The starting design was a 64-residue, three-helix minibinder aimed at a CpXC domain-containing protein.

Target sequence: MKFFASDDWKCPKCGTENYIADSVNEIVPNKTVRELEEENIDVPFECDNCGYKEVILVGYNEEKDRFVVDYFGTKLFRNCKKKREQILKDANLL

Starting binder: QRRSAQRKVFEFFQENDEAIKERFVDLFDEEADREMPNASDEEVNRVFDEIADRVLRRVLASQQ

On binder helix 1, Arg7 lay against target Glu38 and hydrogen-bonded to target Asn40 and the Tyr60 backbone, while Phe10 rested on target Asn40, Gly59, Val68 and Asp70. Binder Val9 and Phe13, with Phe24, Val25 and Phe28 from helix 2, gathered around target Phe72. Helix 3 met the target around Leu76, Asn79 and Cys80.

All structures and effects on binding here were computed from a prediction model's view of the interface, not measured. Each mutant was compared with its parent, the best design up to that point.

## Mutant 1: R7M, V9I, F10T

Together, R7M, V9I and F10T were predicted to weaken binding greatly, and the model could not place the binder reliably. Methionine cannot reproduce Arg7's hydrogen bonds, and threonine covers much less of the target's strands than a phenyl ring. Either loss could have contributed, as could the extra bulk beside target Phe72.

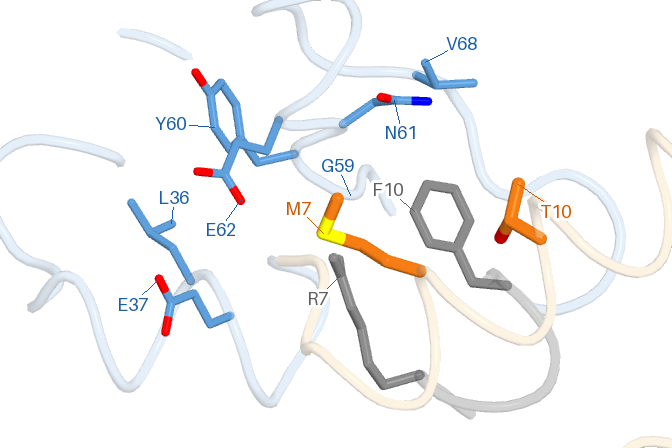
F10T and R7M overlaid on the parent's pose, with old side chains gray, new ones orange, and target residues including Leu36, Gly59, Tyr60 and Val68 blue. Each close-up shows one of several predicted models, with close polar atoms joined by dashes; a bond that most other predictions lack is treated as absent in the text.

## Mutant 2: D41V

D41V made the design much less likely to bind, by the model. Asp41, on binder helix 3, had touched target Cys80 and hydrogen-bonded to the backbone of target Lys81 and Lys82. Valine's side chain cannot accept such bonds, and no dependable complex emerged.

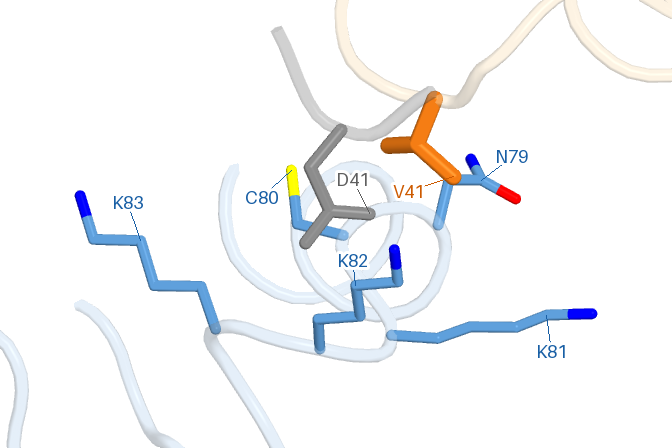
D41V overlaid on the parent's pose, beside target Asn79 through Lys83.

## Mutant 3: D41N

D41N left predicted binding about the same and was not kept. Asn41 had no lasting target contact, but binder Ser4 gained a backbone hydrogen bond with target Glu38, and binder Gln6 engaged target Asn40 and Leu57. Aspartate's bonds therefore seemed dispensable when a small polar residue took its place.

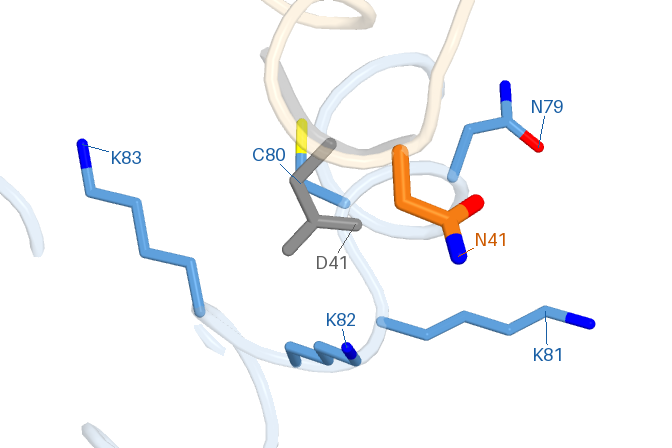
D41N with target Cys80, Lys81 and Lys82.

## Mutant 4: I20V

I20V made no real difference to predicted binding, so the parent stayed. Neither side chain at this helix 2 position consistently reached the target, although binder Gln6 settled against target Leu57 in the mutant.

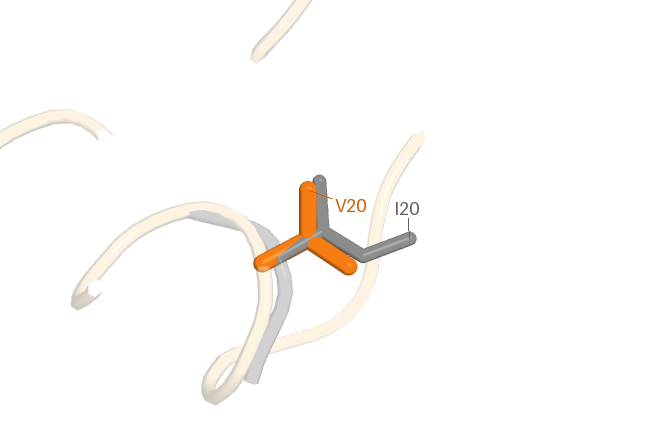
I20V, with no target residue close enough to draw.

## Mutant 5: R7Q, V9N, F10Y

With R7Q, V9N and F10Y, modelled binding weakened sharply and the binder's position became uncertain. Helix 1 lost a positive charge beside target Glu38 and presented polar groups to target Phe72 and the Val68 patch. Burying those groups is probably costly, though their effects were not separated here.

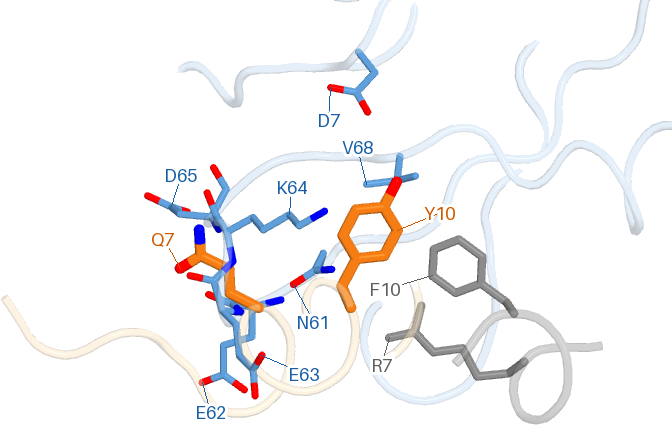
F10Y and R7Q overlaid on the parent's pose, near target Asn61 through Asp65 and Val68.

## Mutant 6: D41W

D41W was predicted to weaken binding severely, leaving no convincing arrangement of the two chains. Tryptophan put a large ring where aspartate had met the target backbone. Taken with valine and asparagine, it suggested a preference for small polar side chains at binder position 41.

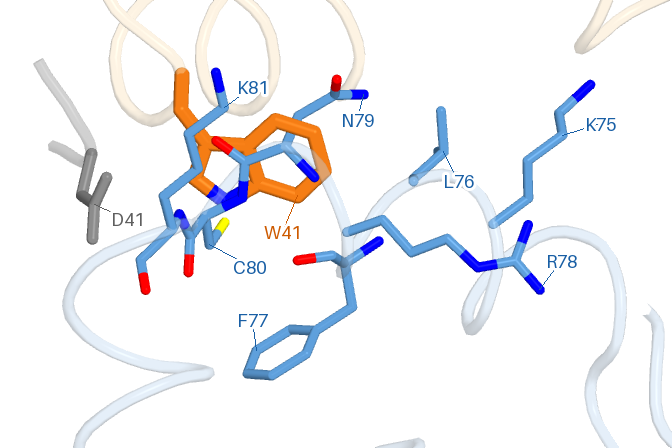
D41W overlaid on the parent's pose, beside target Lys75 through Lys81.

## Mutant 7: Q6I

The model rated Q6I far less likely to bind and could not settle on a placement. Binder Gln6 had only brushed target Asn40, Leu57, Asp70 and Gly73. A branched hydrocarbon may suit that partly polar spot poorly, but such light contacts do not explain so large an effect.

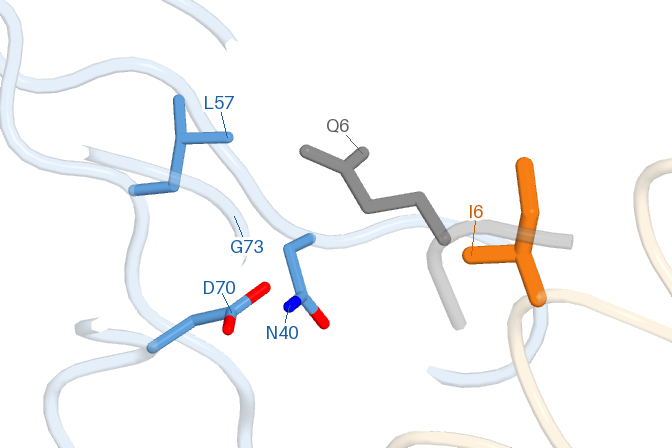
Q6I overlaid on the parent's pose, among target Asn40, Leu57, Asp70 and Gly73.

## Mutant 8: S4E

S4E was predicted to weaken binding. Ser4, in the binder's N-terminal loop, had grazed target Glu38 and Glu39, whereas glutamate held no steady contact. Repulsion between like charges is a plausible reason.

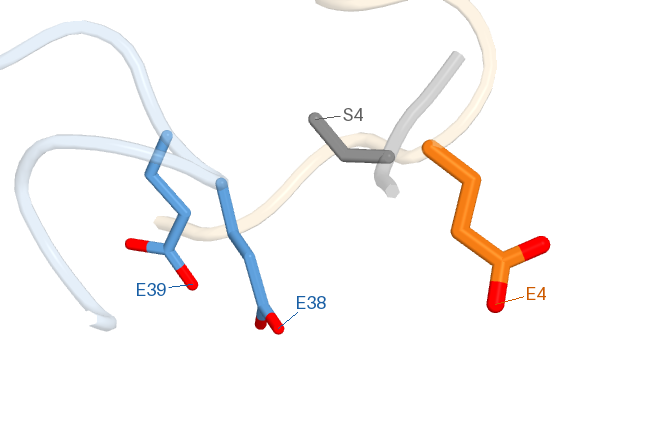
S4E beside target Glu38 and Glu39.

## Mutant 9: R7K

R7K was predicted to strengthen binding and became the parent. Lysine kept the contact with target Glu38 and the hydrogen bond to Asn40, exchanged the target's Tyr60 backbone for that of Leu36, and also lay against target Glu37 and Glu39. Its compact charged tip may fit this acidic helix end better than arginine's broad one.

Elsewhere, binder Ser4 bonded backbone to backbone with target Glu38, binder Gln6 met target Leu57, and binder Gln14 hydrogen-bonded to target Asn61.

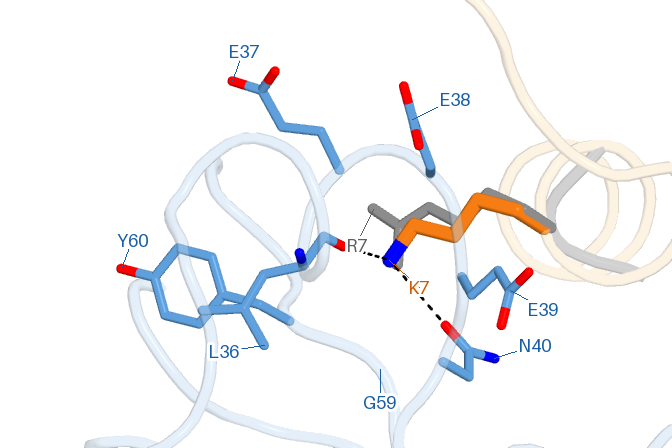
R7K with target Leu36 through Asn40, Gly59 and Tyr60.

## Mutant 10: N45D

N45D made binding more likely, by the model, and was carried forward with R7K. On binder helix 3, Asn45 had only skimmed target Cys80 and Lys83. Aspartate, similar in shape but negatively charged, formed a salt bridge with that lysine, and binder Glu42 gained one with target Lys82. Matching the charge of this basic stretch probably explains the gain.

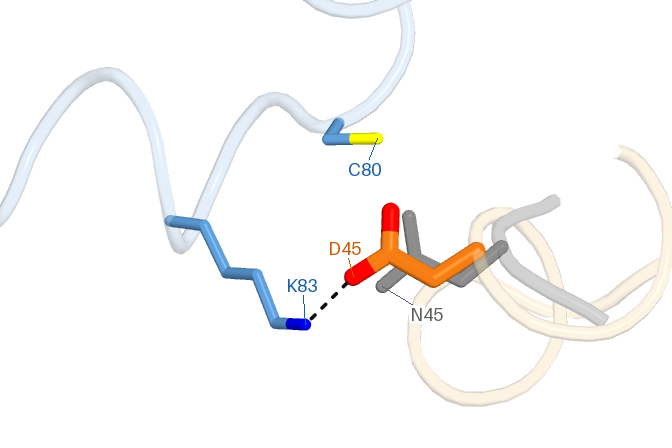
N45D beside target Cys80 and Lys83.

## Mutant 11: I20T, K21R, S40P

The combination of I20T, K21R and S40P strengthened predicted binding, and all three joined the parent. Binder positions 20 and 21 sit in helix 2 and position 40 in the loop before helix 3. None steadily touched the target before or after, and the bridge from binder Glu42 to target Lys82 disappeared, so the contacts do not explain the improvement.

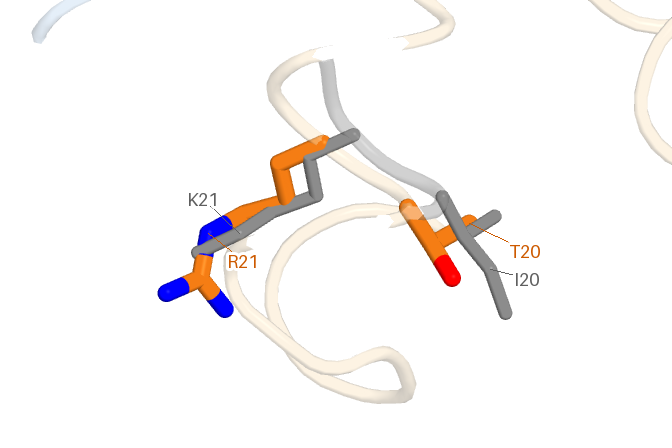
I20T and K21R, with no target residue near enough to show.

## Mutant 12: R3K, P37A, D45N

R3K, P37A and D45N together caused a large drop in predicted binding. Returning to asparagine removed the salt bridge to target Lys83, and binder Phe48 lost contact with target Asn79. Binder position 3 stayed at the fringe of the interface and position 37 outside it, making D45N the likeliest contributor, though it was not isolated.

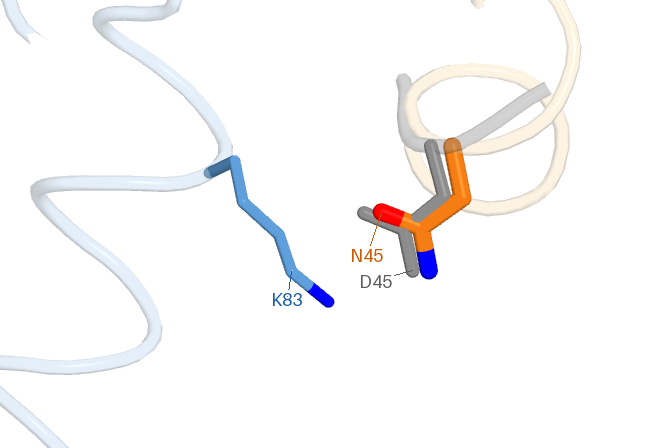
D45N beside target Lys83, with the parent overlaid on the mutant's pose.

## Mutant 13: V9I

V9I alone was predicted to weaken binding greatly. Isoleucine still sat against target Phe72, but on binder helix 3, Val44 and Phe48 lost their packing with target Asn79, as did Asp45 with target Lys83. One extra carbon in a snug cluster may have shifted the whole binder.

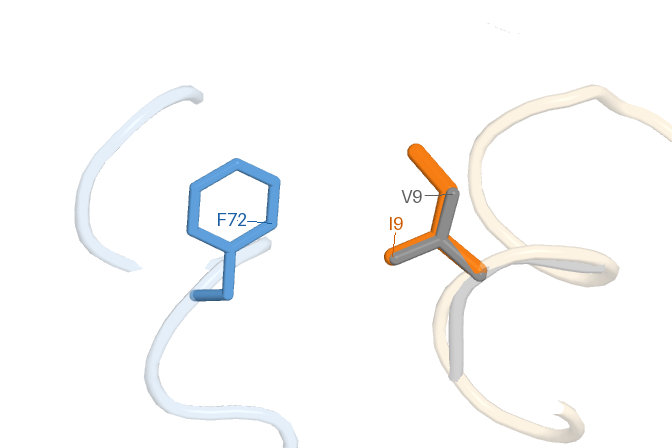
V9I against target Phe72.

## Mutant 14: S4T, F24V, V25S

By the model, S4T, F24V and V25S made binding much less likely, with no trustworthy placement. Binder Phe24 and Val25 had helped enclose target Phe72, so smaller or polar replacements probably opened that hydrophobic pocket. Threonine may also have disturbed binder Ser4's bonds to the target Glu38 backbone.

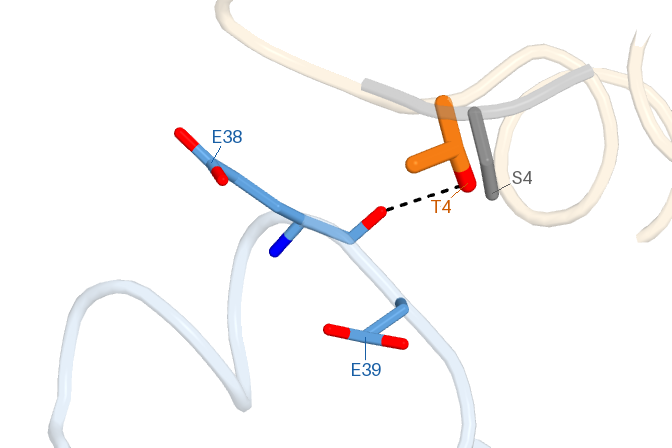
S4T near target Glu38 and Glu39.

## Mutant 15: F10Y

F10Y sharply weakened modelled binding and left the complex poorly defined. Binder Phe10 had lain across target Asn40, Gly59, Val68 and Asp70. Tyrosine adds only a hydroxyl, which suggests that the site lacked either room or a hydrogen-bond partner for it.

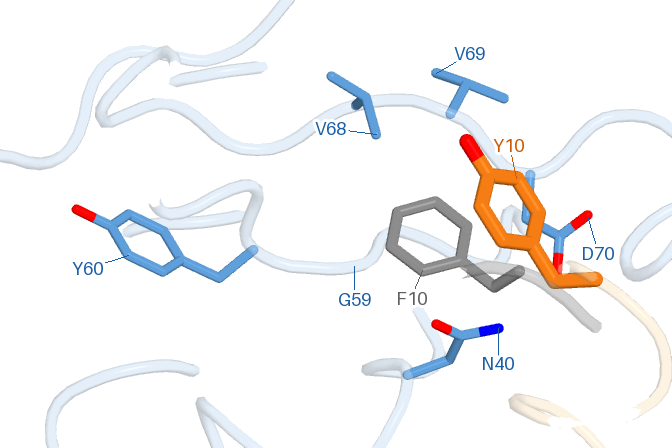
F10Y among target Asn40, Gly59, Val68 and Asp70.

## Mutant 16: F10N

F10N was far less likely to bind, according to the model, which found no reliable fit. Target Gly59 has no side chain, leaving a surface that a flat ring can cover. Asparagine was presumably too small and polar for that job.

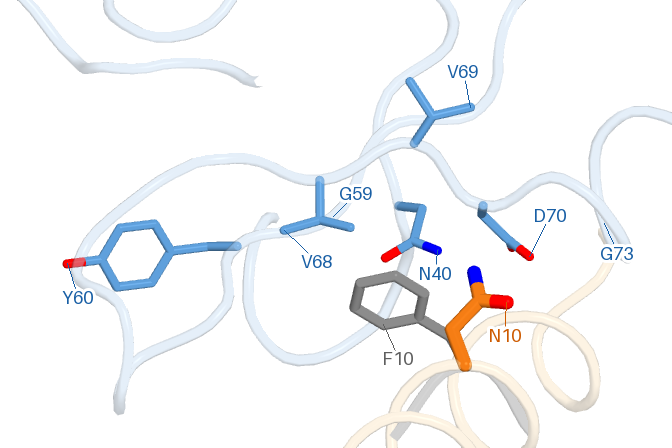
F10N overlaid on the parent's pose, near target Asn40, Gly59, Val68 and Asp70.

## Mutant 17: Q1G, V44E, D45N

Q1G, V44E and D45N were together predicted to weaken binding. Binder Val44 had rested on target Asn79, which glutamate hardly reached, and binder Asn45 touched target Cys80 in place of the Lys83 salt bridge. The new terminal glycine merely grazed target Arg34 and Glu38, so the helix 3 changes seem the more likely cause.

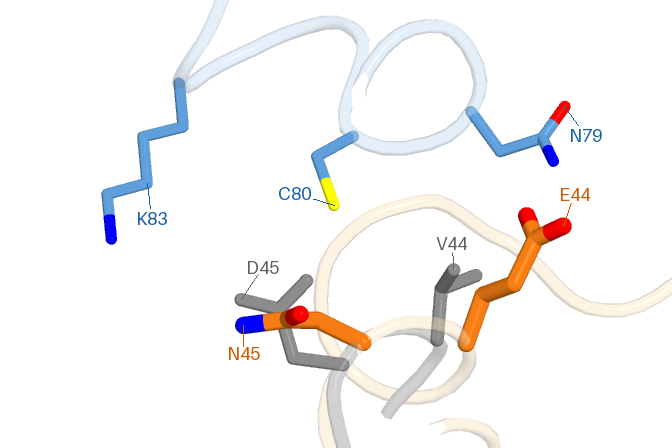
D45N and V44E with target Asn79, Cys80 and Lys83.

## Mutant 18: R3A, S4D, Q14F

Predicted binding fell steeply with R3A, S4D and Q14F, and the binder's position was unresolved. The first two made its N-terminus more negative beside target Glu38, while the third removed the amide that had bonded to target Asn61. Any of these could have mattered.

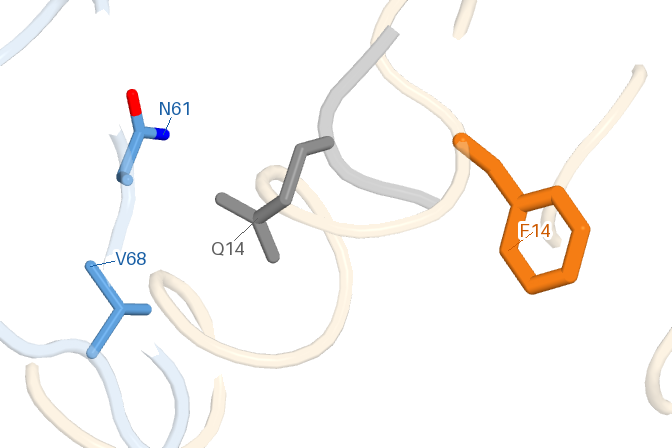
Q14F overlaid on the parent's pose, near target Asn61 and Val68.

## Mutant 19: S4E, Q6H, F10T

S4E, Q6H and F10T left the design much less likely to bind, by the model, and gave no credible complex. An acid again faced target Glu38, the glutamine that engaged target Asn40 and Leu57 was gone, and so was the ring over target Gly59. Single replacements at each position had already lowered predicted binding, so the blame may be shared.

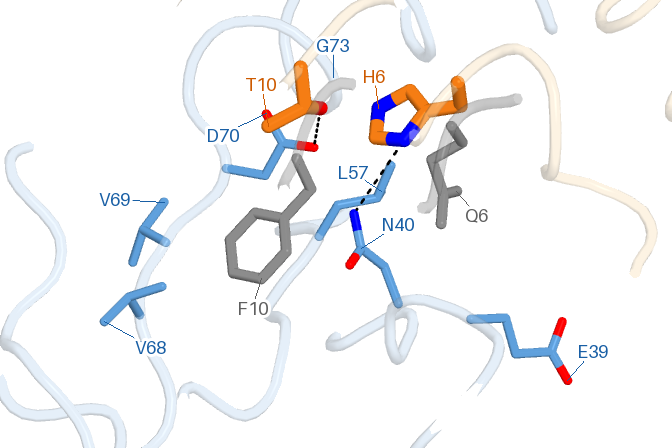
Q6H and F10T with target Asn40, Leu57, Val68 and Asp70.

## The best design and what the target favors

Mutant 11 ranked best overall, carrying R7K, I20T, K21R, S40P and N45D. Its interface was confidently modelled, and it was predicted to be far more likely to bind than the starting design.

Final binder: QRRSAQKKVFEFFQENDEATRERFVDLFDEEADREMPNAPDEEVDRVFDEIADRVLRRVLASQQ

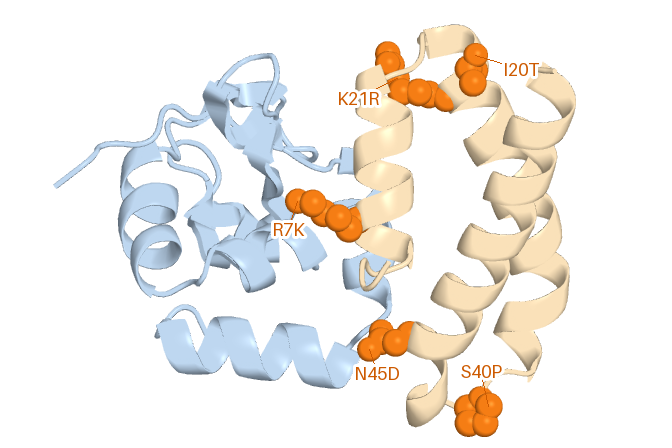
The final complex, with the target pale blue, the binder pale orange, and side chains that differ from the start as orange spheres.

The predictions favored a closely fitted hydrophobic center: binder Phe10 over target Gly59 and Val68, and binder Val9, Phe13, Phe24, Val25 and Phe28 around target Phe72. Binder Val44 and Phe48 extended that surface to the target's Leu76 and Asn79 region.

On either side, they favored complementary charges, with binder Lys7 at the target's acidic Glu37 to Glu39 stretch and binder Asp45 opposite target Lys83. Binder Ser4, Gln6 and Gln14 supplied neutral hydrogen-bonding groups. Position 41 did best with aspartate or asparagine, although it was not a steady contact in the final design.

The predictions argued against an acid at binder position 4, isoleucine at 6, hydrophobic residues at 41 and losing the charge at 45. In the center, they disfavored a small polar residue at position 10, and even additions as modest as V9I and F10Y.